The target is the ribosomal silencing factor RsfS.

Target sequence: MEKVELTGKLKIIDQSAEAKGGADIQVLDIRQMTSIADYFVIVSGNSTPQLNAIAEEIEDNMAEAGYETYHHEGNGMSRWIVLDYGDIIVHIFHREMREFYNLERLWTQDFKEETE

Starting nanobody, numbered sequentially rather than by an antibody scheme: EVQLVESGGGVVQPGGSLRLSCAASGFTSNLNFMYWYRQAAGIERELIASIGPSGNTYYVDSVKGRFTISRDNSENTMYLQMNSLRAEDTGLYYCARLDFVLSVITGLHGYWGQGTLVTVSS

Backbone model:
């Protein structure tokens, strides 16, 4: 696969975020780094209503497929939302928040730690 | 140096109660999820309960109504109150913590404790 194959829960999350205009969607396989969760999904949005809409669409479609959200933290006003599904952790950032925290480095940091 | 230290495990009769604690030290993140996992002999580790920073809780069906997870953020401690214990609750109980610090999210700040043994037997 060119990247992580999107099946099951990951596919629902990806399609739900896209349906509400989520941008720069990245699926990070973290299984080799920890056993607490299997994947991070990172999504960007441009406004408070869009962040909320992305989160709601993900939660609604996951619930329809039988997957309850364990935790929902944050909201569009806080510019960062976390949805916890146990094996998958979804991060929804306002684009400005993602750029401010150098989120483009997230992918690089997964493969190279500066110190061990 | 970061640490998660479980305590409170022991031997108890069916129907009994135990209260587990997980003390966290050395952490700097205020945004984190904490979890209780258990591992019975010959079985993979399973999530049983989790709690978010705002106090929202999740339980698997097999422990709902019997177990209560809670946290005290001022003491950096998580608890698991286990009531109406059954033989199938026997296992090693692990505390786990996942910190979310944006600058190091992909640096993967997940942590495990050493586990505390719970034995439910007649």
């Amino acid at each position: 696969m060119e990247k992580v194959e999107l099946t099951g829960k990951l596919k629902i999350i990806d399609q739900s975020a896209e349906a509400k205009g989520g941008a720069d969607i990245q699926v990070l396989d973290i299984r080799q780094m920890t056993s607490i969760a299997d994947y991070f999904v990172i999504v960007s949005g441009n406004s408070t209503p869009q962040l909320n809409a992305i989160a709601e669409e993900i939660e609604d479609n996951m619930a329809e497929a039988g997957y309850e959200t364990y935790h929902h933290e944050g909201n569009g006003m806080s510019r960062w939302i976390v949805l916890d599904y146990g094996d998958i952790i979804v991060h929804i950032f306002h684009r400005e928040m993602r750029e401010f925290y150098n989120l483009e480095r997230l992918w690089t940091q997964d493969f190279k730690e500066e110190t061990e | 140096e970061v640490q998660l230290v479980e305590s409170g495990g022991g031997v108890v009769q069916p129907g009994g109660s135990l209260r587990l604690s997980c003390a966290a030290s050395g952490f700097t993140s205020n945004l984190n999820f904490m979890y209780w996992y258990r591992q019975a002999a010959g079985i993979e580790r399973e999530l049983i309960a989790s709690i978010g920073p705002s106090g929202n809780t999740y339980y698997v069906d097999s422990v709902k109504g019997r177990f209560t997870i809670s946290r005290d953020n001022s003491e950096n401690t998580m608890y698991l109150q286990m009531n109406s214990l059954r033989a199938e609750d026997t296992g090693l109980y692990y505390c786990a913590r996942l910190d979310f610090v944006l600058s190091v999210i992909t640096g993967l700040h997940g942590y495990w404790g050493q586990g505390t043994l719970v034995t439910v037997s007649s």

All structures and effects described here come from comparing computed models of the complex, not from measurements.

## Round 1: N56S

N56S, in the binder's CDR2, greatly improves predicted binding. The starting design, with Asn56, has no reliably modelled position on the target. Ser56 lies against target His71 and hydrogen-bonds to it through both backbone and side chain, which suggests that a short hydroxyl group fits where the larger amide does not. This variant becomes the parent, the design on which further changes are made.

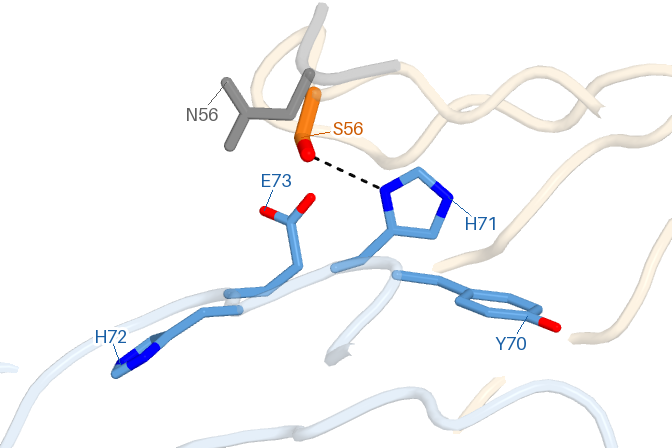
N56S is shown with the old side chain in gray, the new one in orange, and target Tyr70, His71, His72 and Glu73 in blue. Each close-up shows one of several predicted models, with close polar atoms joined by dashes; only those that persist from model to model count as bonds in the text.

## Round 2: I105E

Predicted affinity increases with I105E in CDR3. Ile105 only grazes target Leu106, and Glu105 makes no consistent contact, so the contacts do not explain the gain. A charged side chain may simply suit a largely exposed position better than a hydrophobic one. The parent now carries N56S and I105E.

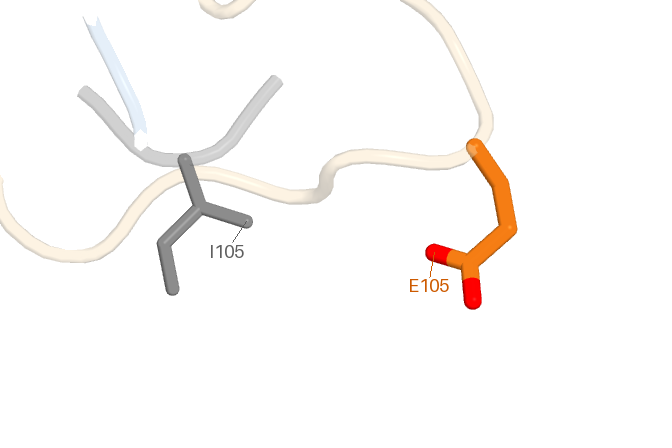
I105E is shown with the old binder superimposed on the new pose and no target residue near enough to draw.

## Round 3: I51Y

The CDR2 change I51Y reduces predicted binding. Both residues only brush target His71, but the binder shifts. It gains contacts with target Tyr70, Phe40 and Trp80, while its Phe33 leaves target Ile89 and its Phe100 leaves target Val82. The larger ring probably acts indirectly, by altering how CDR2 sits. The parent keeps Ile51.

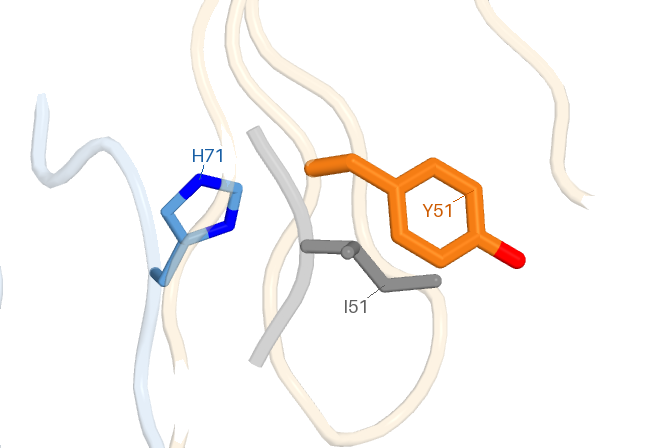
I51Y is shown beside target His71.

## Round 4: F33N

F33N, in CDR1, is predicted to be severely damaging. The parent's Phe33 rests on target strand residues His71, Glu73, Val82, Asp84 and Ile89. Asn33 holds no lasting contact, and the binder moves. A small polar amide apparently cannot replace the broad ring that covers this patch, so the change is dropped.

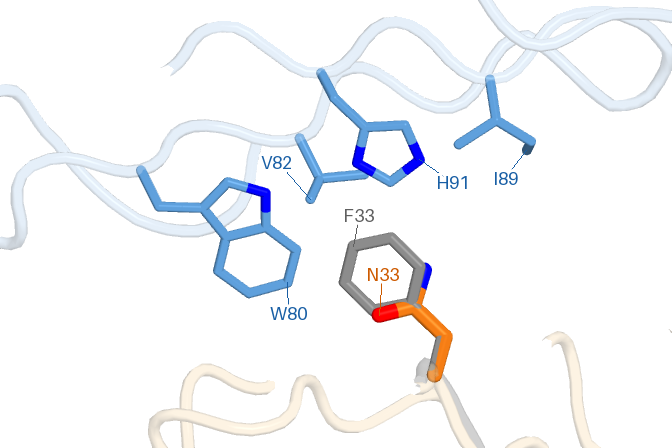
F33N is shown with target Trp80, Val82, Ile89 and His91, the old binder overlaid on the new pose.

## Round 5: F33K

Predicted affinity also decreases sharply with F33K. Lysine could in principle pair with target Glu73 or Asp84, both touched by Phe33, yet the variant has no dependable placement. Together with round 4, this suggests that the patch needs flat, nonpolar bulk more than a polar or charged partner. Phe33 stays.

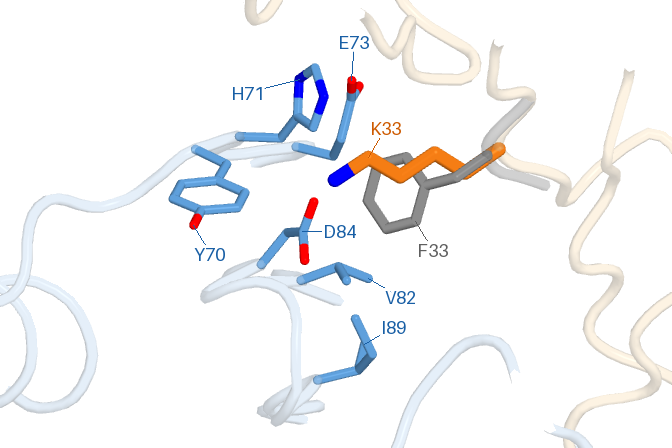
F33K is overlaid on the parent's pose, among target Tyr70, His71, Glu73, Val82, Asp84 and Ile89.

## Round 6: S50L

With S50L in CDR2, predicted binding is greatly reduced. Ser50 hydrogen-bonds to target His71, whereas the leucine variant settles into no clear binding arrangement. Leucine has no hydroxyl to make that bond, and its bulk may also crowd a histidine already touched by binder Phe33 and Ser56. The parent retains serine.

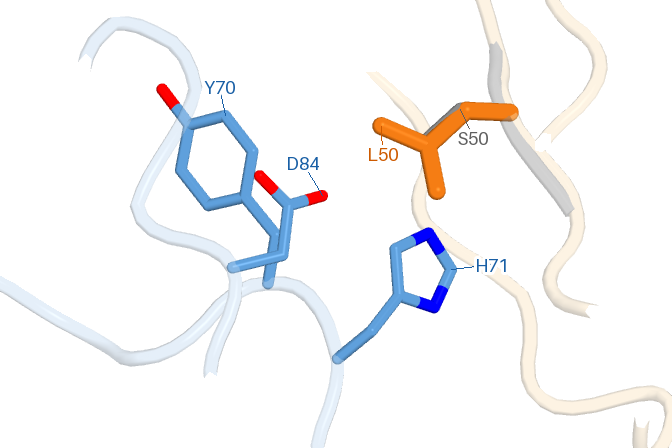
S50L is placed on the parent's pose beside target Tyr70, His71 and Asp84.

## Round 7: F100A

The CDR3 change F100A is predicted to be highly damaging. Phe100 sits against target Trp80, Val82 and His91, while alanine only skims Trp80 and His91. The binder shifts, its Phe33 loses target Ile89, and its Leu47 and Leu108 find new contacts. These evidently do not make up for the missing ring, and the change is set aside.

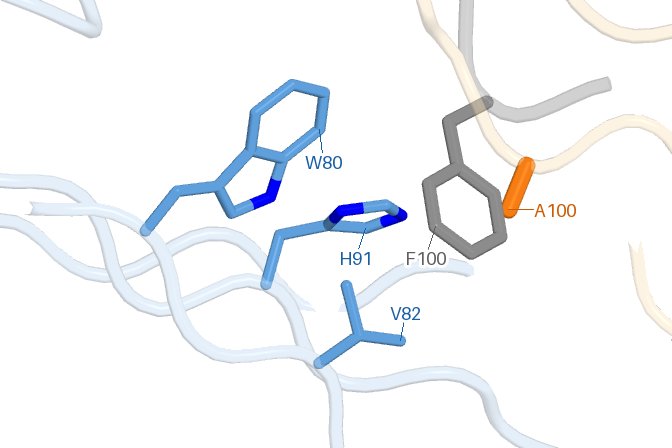
F100A is shown with target Trp80, Val82 and His91.

## Round 8: L108F

Predicted binding is essentially unchanged by L108F in CDR3. Leu108 touches target Met33, and the phenylalanine extends to target Ile30, Phe40 and Phe111 as well. The pose shifts, adding other contacts, including a hydrogen bond from binder Tyr58 to target Tyr70. However, binder Phe33 loses target Asp84 and Ile89, and binder Phe100 loses target Val82. Gains and losses may cancel, and the parent keeps Leu108.

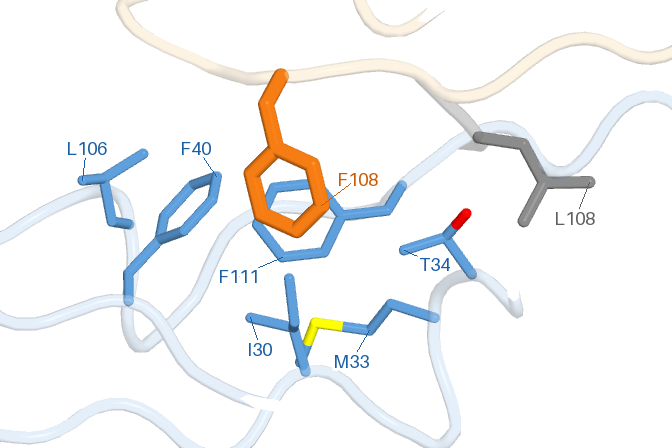
L108F is shown near target Ile30, Met33, Phe40 and Phe111, with the old binder superimposed on the new pose.

## Round 9: A96Y

A96Y, at the base of CDR3, causes a large decrease in predicted affinity. Ala96 lies against target Ile36. Tyrosine keeps that contact and adds a hydrogen bond to target Thr34, and binder Tyr37 now reaches Ile36 too. These added contacts do not account for the result, although a large ring may be hard to accommodate where a methyl group fits. Ala96 is retained.

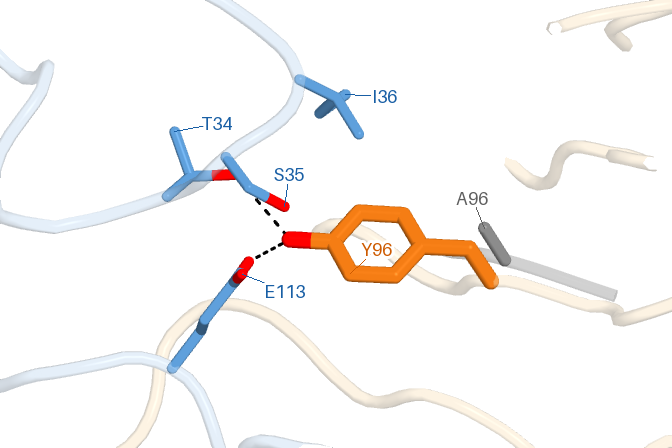
A96Y is shown with target Thr34, Ser35, Ile36 and Glu113.

## Round 10: L102M

L102M in CDR3 is predicted to be tolerated, with no clear benefit. Leu102 leans on target Trp107, while Met102 has no steady partner. Its neighbours may compensate: binder Leu98 now touches Trp107, and binder Phe100 forms a backbone hydrogen bond with it and reaches target Phe40. Binder Phe33 loses target Ile89. The parent stays as it is.

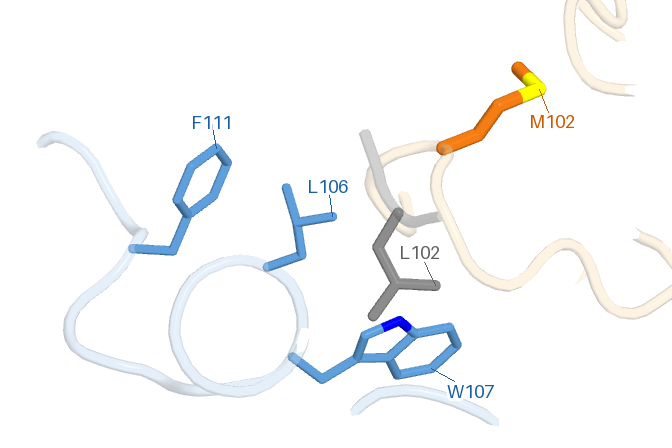
L102M is shown near target Leu106, Trp107 and Phe111.

## Round 11: I51P

Predicted binding is strongly reduced by I51P. Ile51 has only a glancing contact with target His71, yet the proline variant cannot be placed with confidence. Proline restricts the backbone and removes its amide hydrogen. As with tyrosine in round 3, the likely problem is the shape of CDR2, and isoleucine remains.

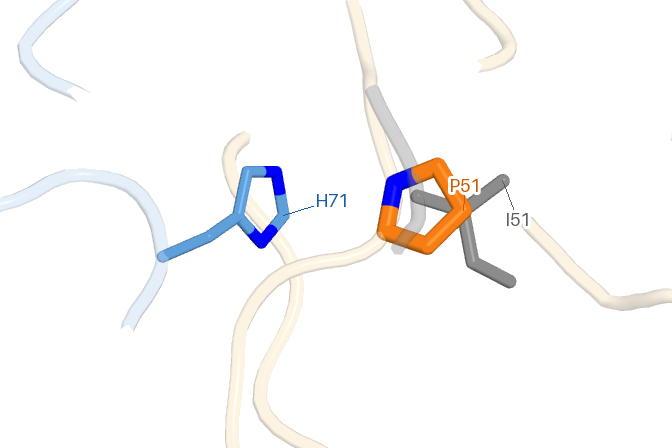
I51P is overlaid on the parent's pose next to target His71.

## Round 12: S56R

S56R in CDR2 is predicted to be very damaging. The parent's Ser56 nestles against target His71 and hydrogen-bonds to it, but with arginine the binding arrangement becomes uncertain. Both asparagine and arginine fare much worse than serine here, which points to a site with room for only a short side chain. Ser56 stays.

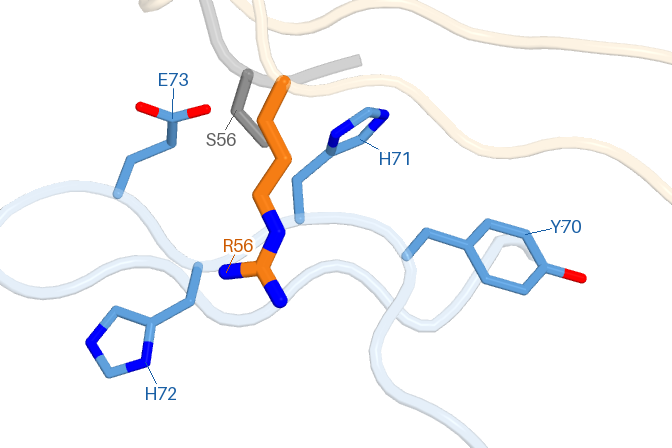
S56R is shown alongside target Tyr70, His71, His72 and Glu73.

## Round 13: F100V

With F100V in CDR3, predicted affinity decreases steeply. Valine preserves the packing against target Trp80 and His91 but not Val82. As the binder moves, its Phe33 loses target Asp84 and Ile89, while its Leu102 and Thr106 pick up contacts, including with target Tyr101. Since neither alanine nor valine substitutes, the ring's reach seems to matter beyond hydrophobicity alone. Phe100 is kept.

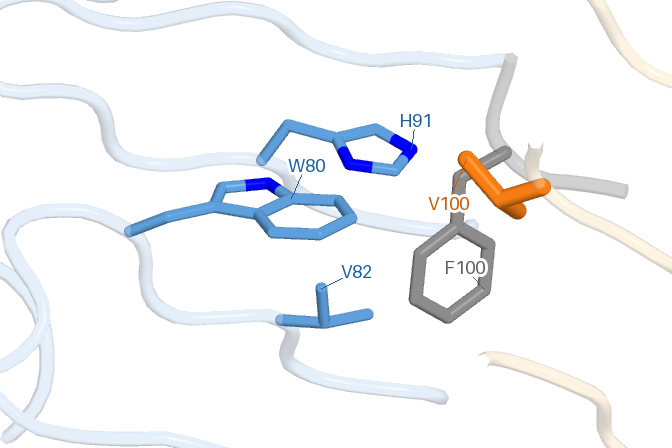
F100V is shown against target Trp80, Val82 and His91.

## Round 14: T106W

The CDR3 change T106W greatly reduces predicted binding. Binder Thr106 has no regular contact, whereas tryptophan meets target Leu106 and the pose shifts. Binder Phe33 and Phe100 lose some packing, but the gains and losses elsewhere match those of the tolerated L108F, so they alone cannot explain the drop. The bulky indole may itself fit poorly. The change is discarded.

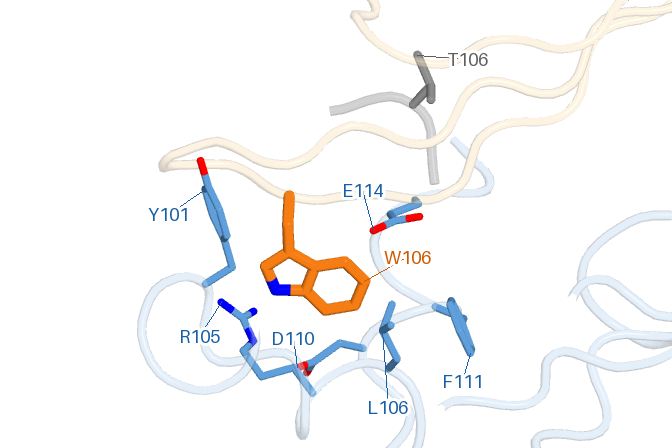
T106W is shown near target Tyr101, Arg105, Leu106 and Phe111, with the old binder overlaid on the new pose.

## Round 15: T57A

T57A in CDR2 is predicted to be advantageous. Thr57 lightly touches target Tyr70 and His71, and alanine keeps only the slight contact with His71. The new interactions appear in CDR3, where binder His109 and Gly110 form backbone-to-backbone hydrogen bonds with target Met33. The smaller residue may let the binder settle more favorably, though the link is indirect. T57A joins N56S and I105E in the parent.

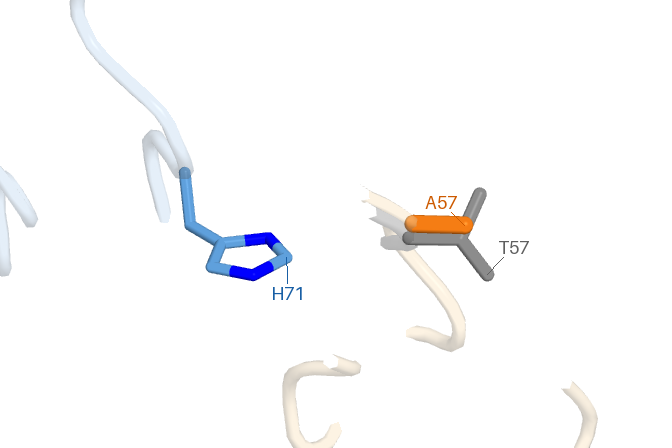
T57A is shown next to target His71.

## Round 16: V101M

V101M in CDR3 leaves predicted binding about the same. Val101 grazes target Trp80 and Leu103, and the longer methionine rests more fully on Trp80. That contact seems to add little, perhaps because binder Phe100 already covers part of this tryptophan. The parent keeps valine.

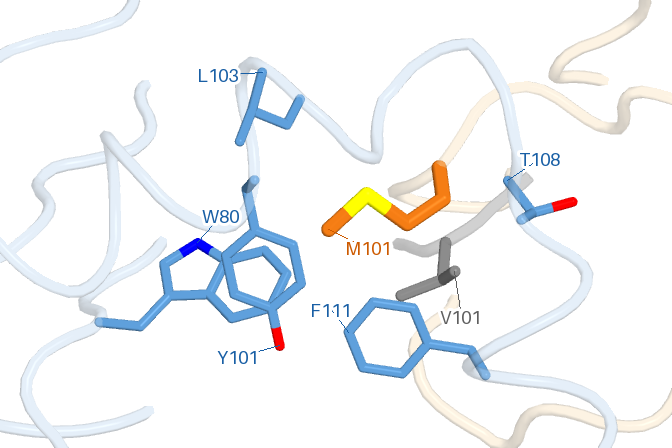
V101M is shown with target Trp80, Tyr101, Leu103, Thr108 and Phe111.

## Round 17: S54D

Predicted affinity decreases greatly with S54D in CDR2. Ser54 hydrogen-bonds to target Glu73 through both backbone and side chain, while the aspartate variant has no trustworthy pose. The change puts a negative charge in place of a hydrogen-bond donor beside a carboxylate, making repulsion a likely cause. Ser54 is retained.

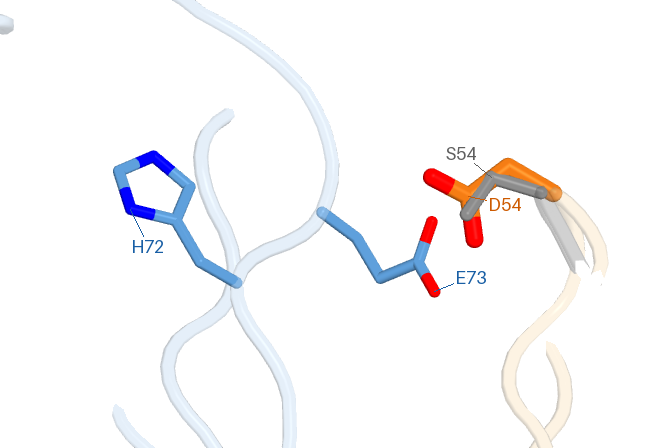
S54D is superimposed on the parent's pose beside target His72 and Glu73.

## Round 18: S56R

S56R, now made in the parent carrying T57A, is again predicted to be severely damaging. This time the contacts can be read: Arg56 hydrogen-bonds to the backbone of target His72, and binder Leu31 reaches target Tyr101, but serine's bonds to target His71 are gone. Arginine appears too long to reproduce that close pairing, and the change is rejected.

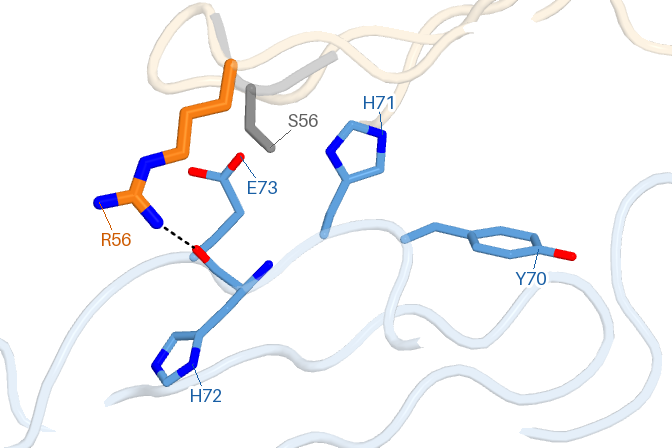
S56R is shown with target Tyr70, His71, His72 and Glu73.

## Round 19: Y111D

Y111D, at the end of CDR3, is predicted to be tolerated. Tyr111 scarcely reaches target Ile36, whereas aspartate hydrogen-bonds to target Thr34. Binder His109 loses its backbone bond to target Met33 and its packing against Met33 and Phe40, while binder Val101, Leu102 and Leu108 gain contacts. The loop seems to exchange one set of interactions for a comparable one, and the parent keeps Tyr111.

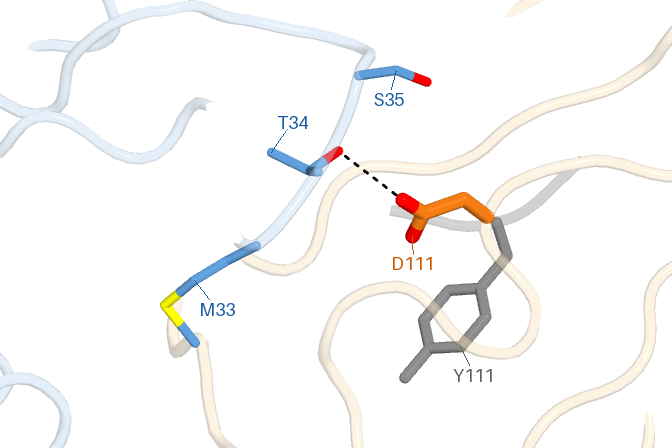
Y111D is shown beside target Met33, Thr34 and Ser35.

## The resulting design

The best design of the series carries N56S, T57A and I105E. Its predicted binding is greatly improved over the start, and its interface is modelled with confidence.

Final sequence: EVQLVESGGGVVQPGGSLRLSCAASGFTSNLNFMYWYRQAAGIERELIASIGPSGSAYYVDSVKGRFTISRDNSENTMYLQMNSLRAEDTGLYYCARLDFVLSVETGLHGYWGQGTLVTVSS

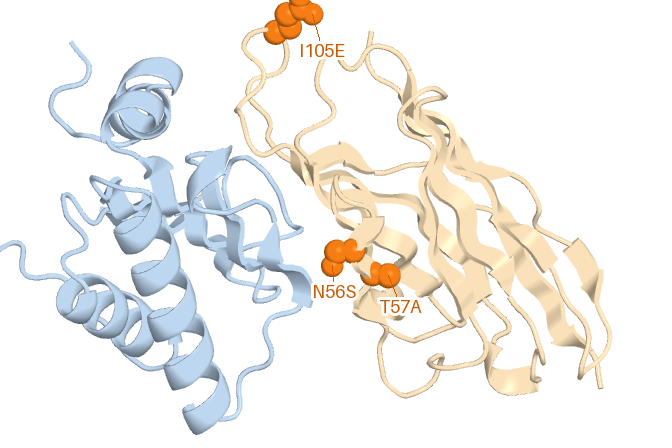
The whole final complex is shown with the target in pale blue, the binder in pale orange, and the side chains from N56S, T57A and I105E as orange spheres.

## What RsfS wants from a binder

The predictions favor aromatic rings against the target's strands. Binder Phe33 covers target His71, Glu73, Val82, Asp84 and Ile89, and binder Phe100 covers target Trp80, Val82 and His91. The polar and charged replacements at 33 and the smaller hydrophobic ones at 100 all carry a large predicted cost.

Beside these rings, the models favor small hydrogen-bonding residues in CDR2: Ser50 and Ser56 for target His71, and Ser54 for target Glu73. Isoleucine is preferred at binder position 51 and alanine at 57, probably for their effect on how the loop sits.

The target's loop from Met33 to Ile36 supplies another part of the interface. Binder Tyr35, Ala96, Leu98 and Trp112 gather around Ile36, and the backbones of binder His109 and Gly110 bond to Met33. Binder positions 101, 102, 108 and 111 each tolerate the one substitution tried, and position 105 favors glutamate over isoleucine without needing a contact.

The predictions argue against bulk at binder positions 50, 56, 96 and 106, proline or tyrosine at 51, and a negative charge facing target Glu73. Extra contacts alone do not reliably raise predicted affinity, and the favored designs keep both phenylalanines and the CDR2 serines in place.